Scientist: The target is a PepSY-like domain-containing protein from Catalimonadaceae: MRFFALTLMLSAFSLVSYGQKDIDPSAVPNVVKDAFKVEFADATDVEWELKDNHYEAEFEVNDTDYHALLDTSGKIISHKQEIEESELPAEVLTAIQNDFSDYKVDDAEKLMKDGEIYYQVELEKFLSDQEKVFSETGELRDDISYWN

The starting design is an antibody Fv, numbered sequentially along each chain: VH: QVQLVQSGAEVKKPGASVKVSCKASGYTFTVHFMHWVRQAPGQGLEWMGTIRTGKGKANYAQKFQGRVSMTRDTSTSTVYMELSSLRYEDTAVYYCARPGFLFPPSSSNYYYNALHYWGQGTLVTVSS VL: QSVLTQPASVSGSPGQSITISCTGTSSDVGGYNPVSWYQQHPGKAPKLMIYENKYRPSGVSSRFSGSKSGNTASLTISGLQAEDEADYYCFSSANRTIYVFGGGTKLTVL

Predicted complex (target, then binder):
Amino acid sequence: MRFFALTLMLSAFSLVSYGQKDIDPSAVPNVVKDAFKVEFADATDVEWELKDNHYEAEFEVNDTDYHALLDTSGKIISHKQEIEESELPAEVLTAIQNDFSDYKVDDAEKLMKDGEIYYQVELEKFLSDQEKVFSETGELRDDISYWN
Amino acid sequence: QVQLVQSGAEVKKPGASVKVSCKASGYTFTVHFMHWVRQAPGQGLEWMGTIRTGKGKANYAQKFQGRVSMTRDTSTSTVYMELSSLRYEDTAVYYCARPGFLFPPSSSNYYYNALHYWGQGTLVTVSS
Amino acid sequence: QSVLTQPASVSGSPGQSITISCTGTSSDVGGYNPVSWYQQHPGKAPKLMIYENKYRPSGVSSRFSGSKSGNTASLTISGLQAEDEADYYCFSSANRTIYVFGGGTKLTVL
């Protein structure tokens, strides 16, 4: 039981994030690591993953969880941070209350993509979840892919 | 290393326009903001506006609305600030400044107000 | 024009502590809007000293500290040194797209 439970927890964690079995930092191109350090010099606990010819860094700044996505040349494609539901703009909260009134916010993140700020949320309803992206002004953006 | 290199000093007559450039290097240009800040001789810092360099959307201080235009060229990683209908009181040093990438851990929606990198400044003199 | 109020000048002797205030309203400094502080020596570009009310960027001396209470942000310089003589500015947002500097404070070290 004790060994099996511990193994399951590690396996479940690996299946969700692959953080412990992500790529070794030595396998990340120096140009990517250098570009990351230019922008996120205060990052701690940095973990890397290769995703579709991009490098995703998962890290912390001042006890807040962040992700950054870089291409193979070290260009930053996007980055995001976890936020509390209370940190969503009022316009986004209003849009959720109007169009998703029977859901609750399960996860919220502030996203920078293509020089624009978005807010992505996981909305939870009994046996159903939805992933939605909103503009800063509360416009639903089904044309913007949710960043898992 | 991040560098912001601005165009050289300019002398203009009242009523003319000036276009100051700010060439960026050492980072991913299109995922940042650029602020413009000016300082008249012996005076304080004055925020003029900001541009999102990815899509080119700009926001201006009310005082400059209608006279200022901020643009960028992603192929040269350069931001421009153009000020029209120049007056004597527009004589100032004009700075471009880029915020850091650090998201504040607070509930603030304004994480781009920590200006980590500054250009060297461009003196614009308005005189007859 | 600035909407953030700073004293025009402050002075202190070497080794003393001084505090520079930056007073706004409940819709800027008093809200959740972070405050940053800049040092400027004559003829030079401003340098970021404090961001998000209290954090120091890498390379800024621990003699500089920041705080915020109510509608007022404060920059405190301890162990005052001659090179601290400069102009100091606070900076904040009124909303997501509009930013404002304080009027500036000249620090003289006597």
């Amino acid at each position: 039981m004790r060994f099996f439970a511990l193994t399951l927890m590690l396996s479940a964690f690996s299946l969700v994030s692959y953080g412990q079995k992500d790529i070794d930092p030595s396998a990340v191109p120096n140009v990517v690591k250098d570009a990351f350090k230019v922008e996120f010099a205060d990052a701690t606990d940095v973990e890397w993953e290769l995703k579709d010819n991009h490098y995703e860094a998962e890290f912390e700044v001042n006890d807040t969880d962040y992700h950054a996505l870089l291409d193979t040349s070290g260009k930053i494609i996007s980055h995001k941070q976890e936020i509390e539901e209370s940190e969503l703009p009022a316009e986004v909260l209003t849009a959720i209350q109007n169009d998703f009134s029977d859901y609750k916010v399960d996860d919220a993140e502030k996203l920078m993509k293509d020089g624009e700020i978005y807010y992505q949320v996981e909305l939870e309803k009994f046996l159903s979840d939805q992933e939605k992206v909103f503009s800063e002004t509360g416009e639903l953006r089904d044309d913007i892919s949710y960043w898992n | 290393q991040v560098q912001l290199v601005q165009s050289g000093a300019e002398v203009k007559k009242p009523g003319a326009s000036v276009k100051v450039s700010c060439k960026a290097s050492g980072y991913t240009f299109t995922v940042h903001f650029m602020h413009w800040v000016r300082q008249a001789p012996g005076q304080g810092l004055e925020w003029m506006g900001t541009i999102r360099t990815g899509k080119g959307k700009a926001n201006y201080a009310q005082k400059f609305q209608g006279r200022v235009s901020m643009t960028r060229d992603t192929s040269t990683s350069t931001v421009y600030m153009e000020l029209s209908s120049l007056r004597y009181e527009d004589t100032a040093v004009y700075y471009c400044a880029r915020p850091g990438f650090l998201f504040p851990p607070s509930s603030s929606n304004y994480y781009y107000n920590a200006l980590h990198y500054w250009g060297q400044g461009t003196l614009v003199t308005v005189s007859s | 024009q600035s909407v953030l109020t700073q004293p025009a000048s402050v002075s202190g002797s070497p080794g003393q502590s001084i505090t520079i205030s930056c007073t706004g309203t409940s819709s800027d400094v008093g809200g959740y809007n972070p405050v940053s502080w800049y040092q400027q020596h004559p003829g030079k570009a401003p340098k970021l000293m404090i961001y998000e009310n209290k954090y120091r960027p890498s390379g800024v001396s621990s003699r500089f500290s920041g705080s915020k209470s109510g509608n007022t942000a404060s920059l405190t310089i301890s162990g005052l040194q001659a090179e601290d003589e400069a102009d100091y500015y606070c900076f904040s947002s009124a909303n997501r797209t509009i930013y404002v500097f304080g009027g500036g404070t000249k620090l003289t070290v006597l």

How does it sit?

Colleague: Heavy CDR-H3 stretches from target Glu39 and Phe40 across the strands bearing His79, Lys110 and Met112. CDR-H1 lies near target Lys75, CDR-H2 near Glu116, and the light chain reaches Asn62 and Glu91. All structures and binding effects here are computational predictions, not measurements.

Scientist: What does heavy Arg52→Tyr + Phe101→Leu + Leu102→Ile do?

Colleague: Predicted binding is stronger, and this variant becomes the parent sequence. In CDR-H2, Tyr52 gives up arginine's salt bridges to target Glu116 and Glu136 to lie against Asp114 and Gly115, hydrogen-bonding to the latter's backbone. In CDR-H3, Leu101 keeps target Glu39 and Phe40 and adds Ile76 and His79, while Ile102 extends from Val61 to Phe40 and Tyr66. Branched aliphatic side chains may fit this largely hydrophobic patch better, though no substitution is isolated.

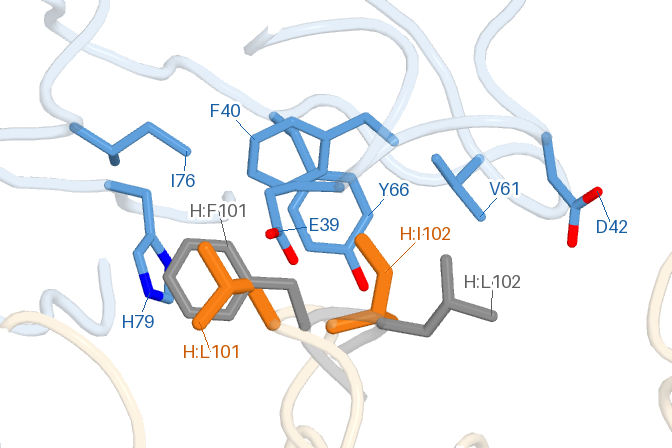
Heavy Phe101→Leu + Leu102→Ile near target Phe40, Val61, Tyr66 and Ile76, with old side chains gray, new ones orange and target residues blue. Throughout, dashed lines are the polar contacts of just the one model drawn; only those that persist from model to model count as bonds in the text.

Scientist: And heavy Thr30→Asp + Phe103→Leu + Ser107→Gly?

Colleague: This is expected to be a stronger binder, so all three join the parent sequence. In CDR-H1, Asp30 turns a marginal contact with target Lys75 into a salt bridge. Leu103 retains target His79, Lys110 and Met112 and hydrogen-bonds to Gln81 through its backbone. Gly107 bonds backbone to backbone with target Glu87, which serine only grazed. Charge pairing and a more flexible CDR-H3 could both contribute.

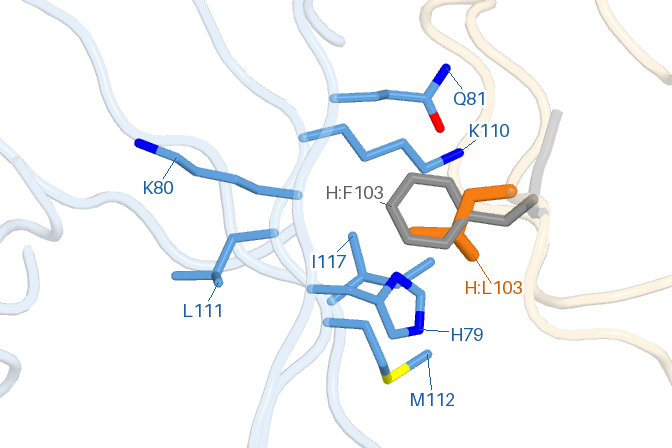
Heavy Phe103→Leu near target His79, Gln81, Lys110 and Met112.

Scientist: What about heavy Gly107→Ala + Tyr111→Pro + Tyr117→Phe, all in CDR-H3?

Colleague: Predicted binding is reduced. Tyr111 lay against target Met112, Glu116, Ile117 and Glu136 and hydrogen-bonded to both glutamates and the Ile117 backbone. Proline, which has no hydrogen-bond donor, keeps only a contact with Ile117. Ala107 touches target Glu87 and Pro89 but loses the backbone bond. Heavy position 117 stays peripheral.

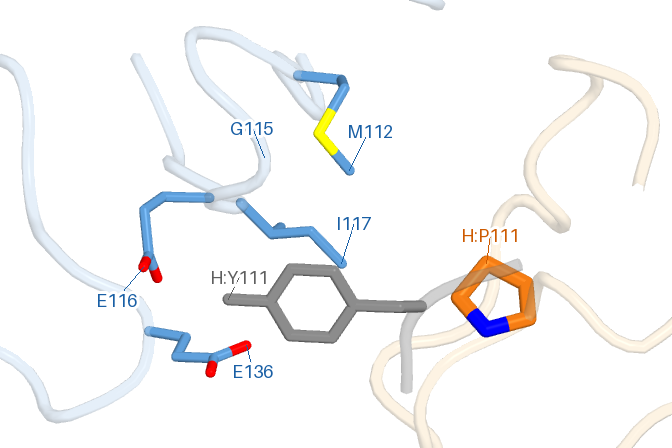
Heavy Tyr111→Pro near target Glu116, Ile117 and Glu136.

Scientist: How does heavy Thr28→Asp + Asn109→Ser + light Arg96→Lys fare?

Colleague: The calculation disfavors it. Heavy Asp28 touches target Lys75 as threonine did, without forming a salt bridge. Heavy Ser109 trades asparagine's contacts with target Pro89 and Glu136 for a backbone bond to Lys110. In CDR-L3, Lys96 loses arginine's salt bridge to target Glu91 and bond to the Glu136 backbone, so positive charge alone seems insufficient.

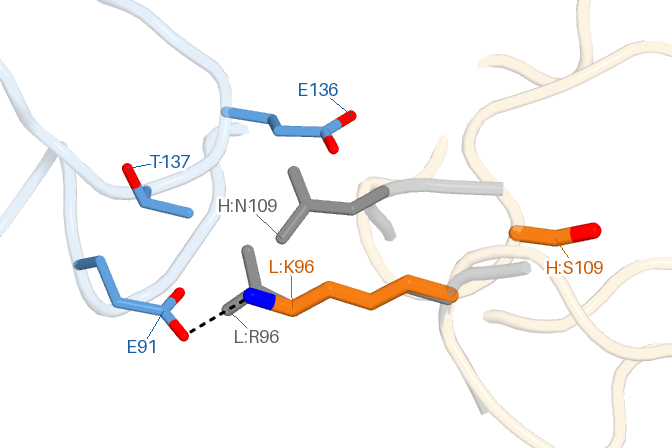
Heavy Asn109→Ser + light Arg96→Lys near target Glu91 and Glu136, with the old binder laid onto the new pose.

Scientist: What happens with heavy Arg98→Lys + Leu103→Ile + Tyr112→Arg?

Colleague: Predicted binding is far weaker, with no reliable placement of the antibody. In the parent sequence, Arg98 at the base of CDR-H3 pairs with target Glu39, Leu103 rests on the strands, and Tyr112 contacts Met112 and hydrogen-bonds to His79. Without new contacts to inspect, the cause stays open.

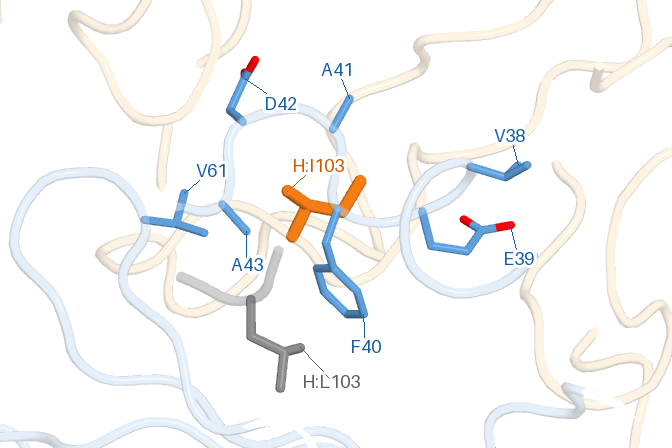
Heavy Leu103→Ile, with the variant laid onto the earlier pose and target Glu39, Phe40 and Val61 drawn.

Scientist: And heavy Asp30→Asn + Lys57→Gly + Tyr112→Leu?

Colleague: It is expected to be a much weaker binder. Neutral Asn30 loses the salt bridge to target Lys75, and Gly57 in CDR-H2 loses lysine's bridge to Glu116. Leu112 holds neither target His79 nor Met112, and neighboring CDR-H3 hydrogen bonds disappear. The lost charge pairs and aromatic ring may all matter.

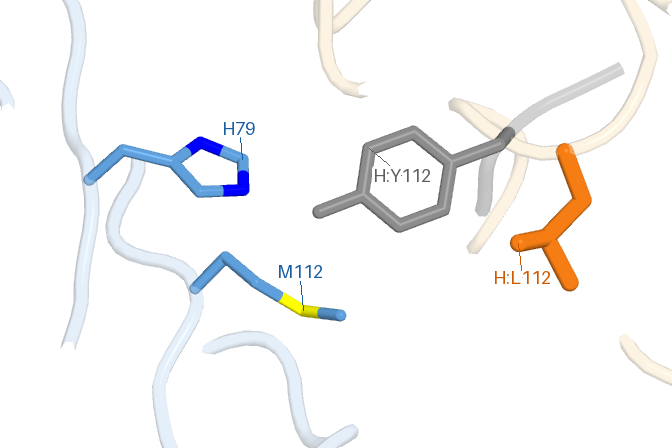
Heavy Tyr112→Leu near target His79 and Met112.

Scientist: What of heavy Tyr52→Leu + Leu101→Met + light Tyr55→Ser?

Colleague: It is strongly disfavored by the calculation, and the pose shifts. Heavy Leu52 leaves target Asp114 and Gly115 for Met112, with no hydroxyl to bond to the loop backbone. Heavy Met101 keeps the hydrophobic patch but loses target Glu39. In CDR-L2, Ser55 replaces ring contact with a hydrogen bond to target Asn62, which apparently does not compensate.

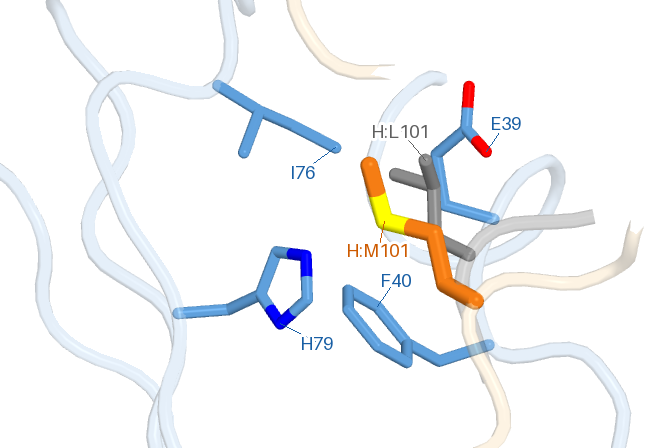
Heavy Leu101→Met near target Glu39, Phe40, Ile76 and His79.

Scientist: How about heavy Phe33→His + Arg98→Leu + light Tyr51→Phe?

Colleague: Predicted binding is greatly reduced, and no dependable pose emerges. Leucine cannot reproduce heavy Arg98's salt bridge to target Glu39. Phenylalanine lacks the hydroxyl that light framework Tyr51 offered target Asn62, and histidine makes the CDR-H1 ring against target Gly115 more polar. Both variants replacing Arg98 lose the pose, which suggests an anchor without proving one.

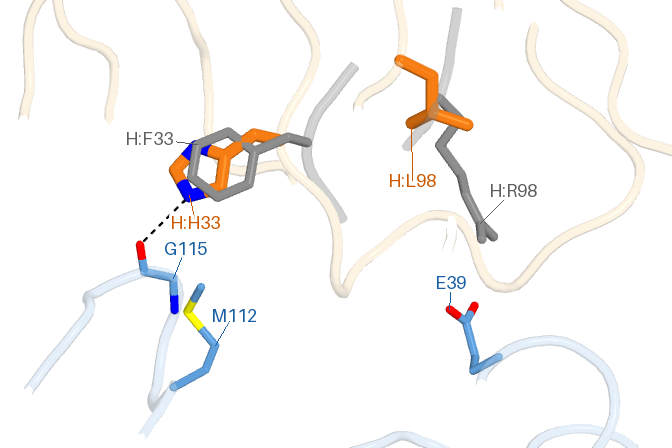
Heavy Phe33→His + Arg98→Leu near target Glu39, Met112 and Gly115.

Scientist: What does heavy Lys57→Ile + Gly107→Ala + light Tyr51→Ser give?

Colleague: Weaker predicted binding. Uncharged heavy Ile57 drops the bridge to target Glu116, and light Ser51 seems too short to reach Asn62. Heavy Ala107 again loses the backbone bond to target Glu87, perhaps because that turn needs glycine's freedom.

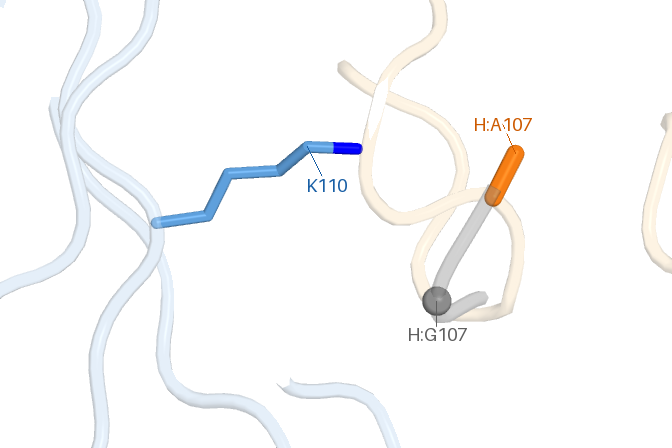
Heavy Gly107→Ala near target Lys110, with the old binder laid onto the new pose.

Scientist: And heavy Tyr52→Asp + Pro105→Ser + Tyr111→Arg?

Colleague: Predicted binding is much weaker. Asp52 loses tyrosine's hold on the target loop, possibly repelled by Asp114 and Glu116. Ser105 stays as marginal as proline, though it may loosen CDR-H3. Arg111 forms salt bridges with target Glu116 and Glu136, but loses Met112, and heavy Lys57 no longer pairs with Glu116. New charge pairs do not rescue this combination.

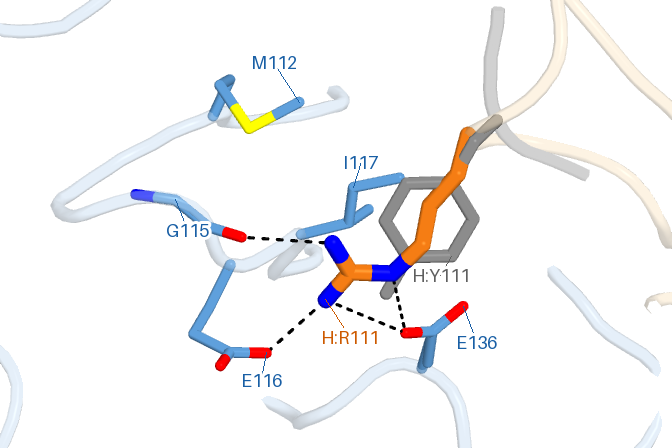
Heavy Tyr111→Arg near target Met112, Glu116 and Glu136.

Scientist: Where does heavy Lys55→Thr + Asn109→Ser + Tyr112→Asn land?

Colleague: Predicted binding is reduced. In CDR-H2, Thr55 only brushes target Asp114, which the longer lysine lay against. Ser109 keeps target Glu136 but loses its backbone bond and Pro89. Asn112 lets go of target His79 and Met112, and heavy Tyr111 loses hydrogen bonds too, suggesting that these loop residues support one another.

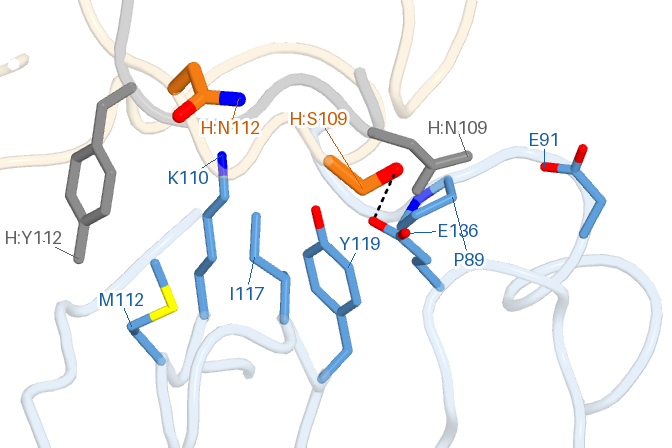
Heavy Asn109→Ser + Tyr112→Asn near target Pro89, Met112 and Glu136.

Scientist: What about heavy Phe33→Leu + Leu103→Pro + Asn109→Leu?

Colleague: This is expected to be a far weaker binder, and its placement is too uncertain to read contacts. Proline could distort the backbone that bonds to target Gln81. Leu109 has no amide to offer target Glu136, and Leu33 removes the ring beside Gly115. Any of these could be responsible.

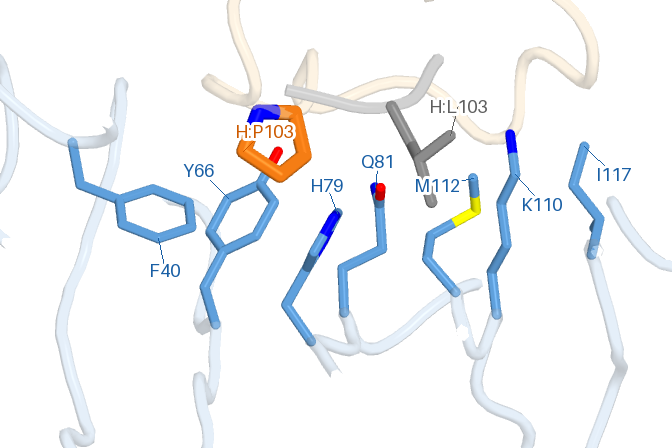
Heavy Leu103→Pro near target His79, Gln81, Lys110 and Met112.

Scientist: And heavy Ser106→Val + Tyr111→Ile + light Ser58→Tyr?

Colleague: It is disfavored by the calculation. Heavy Val106 and light Tyr58 remain at the fringe, near target Glu87 and Asp42 respectively. Heavy Ile111, like proline, retains only target Ile117. A purely hydrophobic side chain seems a poor match for a site flanked by glutamates.

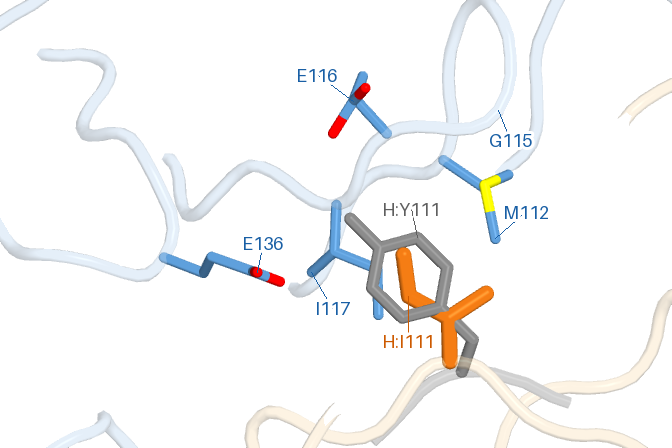
Heavy Tyr111→Ile near target Glu116, Ile117 and Glu136.

Scientist: How does heavy Lys55→Ser + Leu101→Phe + Tyr112→Asn compare?

Colleague: Predicted binding is weaker. Ser55 loses target Asp114, Asn112 again loses His79 and Met112, and heavy Leu103's bond to Gln81 goes. Restored Phe101 touches the same target residues as leucine, so its contacts do not explain the decline.

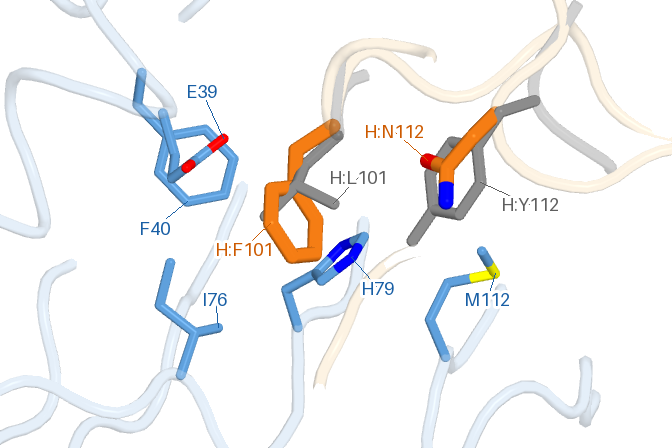
Heavy Leu101→Phe + Tyr112→Asn near target Phe40, Ile76, His79 and Met112.

Scientist: What does heavy Lys55→Thr + Pro104→Ala + Asn109→Ser do?

Colleague: It is expected to be a weaker binder. Thr55 again withdraws from target Asp114, and Ser109 has no lasting contact. Ala104 loses proline's backbone bond to target Lys110, perhaps because the rigid ring held CDR-H3 in position.

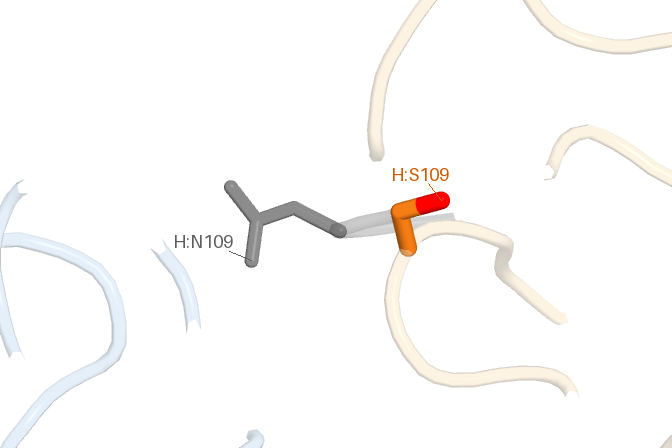
Heavy Asn109→Ser, with the old binder laid onto the new pose and no target residue close enough to draw.

Scientist: Which design comes out best overall?

Colleague: The parent sequence carrying heavy Thr30→Asp + Arg52→Tyr + Phe101→Leu + Leu102→Ile + Phe103→Leu + Ser107→Gly. Its predicted binding is far stronger than the starting design's, with a confidently modelled interface: VH: QVQLVQSGAEVKKPGASVKVSCKASGYTFDVHFMHWVRQAPGQGLEWMGTIYTGKGKANYAQKFQGRVSMTRDTSTSTVYMELSSLRYEDTAVYYCARPGLILPPSGSNYYYNALHYWGQGTLVTVSS VL: QSVLTQPASVSGSPGQSITISCTGTSSDVGGYNPVSWYQQHPGKAPKLMIYENKYRPSGVSSRFSGSKSGNTASLTISGLQAEDEADYYCFSSANRTIYVFGGGTKLTVL

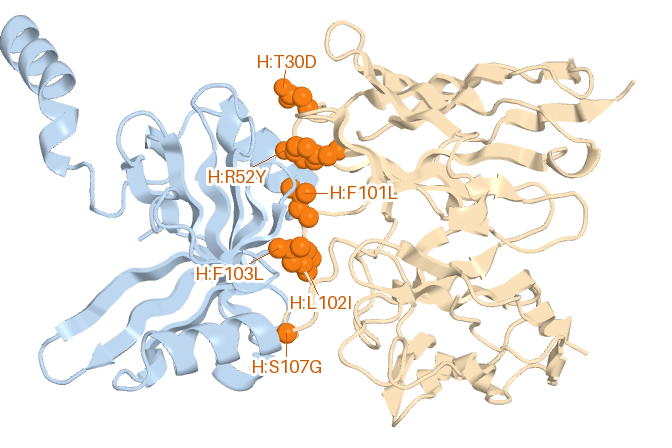
The whole final complex, with the target pale blue, the binder pale orange and side chains that differ from the start as orange spheres.

Scientist: So what does this target want from a binder?

Colleague: Substitutions always came in groups, so each preference is an inference. The predictions favor branched aliphatic residues at heavy 101 to 103, covering target Phe40, Val61, Ile76, His79 and Met112. Heavy Pro104, Gly107 and Asn109 appear to position CDR-H3 for hydrogen bonds with target Lys110, Glu87 and Glu136. Tyrosines at heavy 52, 111 and 112 combine ring contact with hydrogen bonding, at target Gly115, Glu116 and His79 respectively.

Around these, the predictions favor complementary charges: heavy Asp30 for target Lys75, heavy Lys57 for Glu116, heavy Arg98 for Glu39 and light Arg96 for Glu91. They disfavor variants that replace those tyrosines, swap those arginines even for lysine, shorten heavy Lys55 or Asn109, or put an acid at heavy 52 beside the target's acidic loop.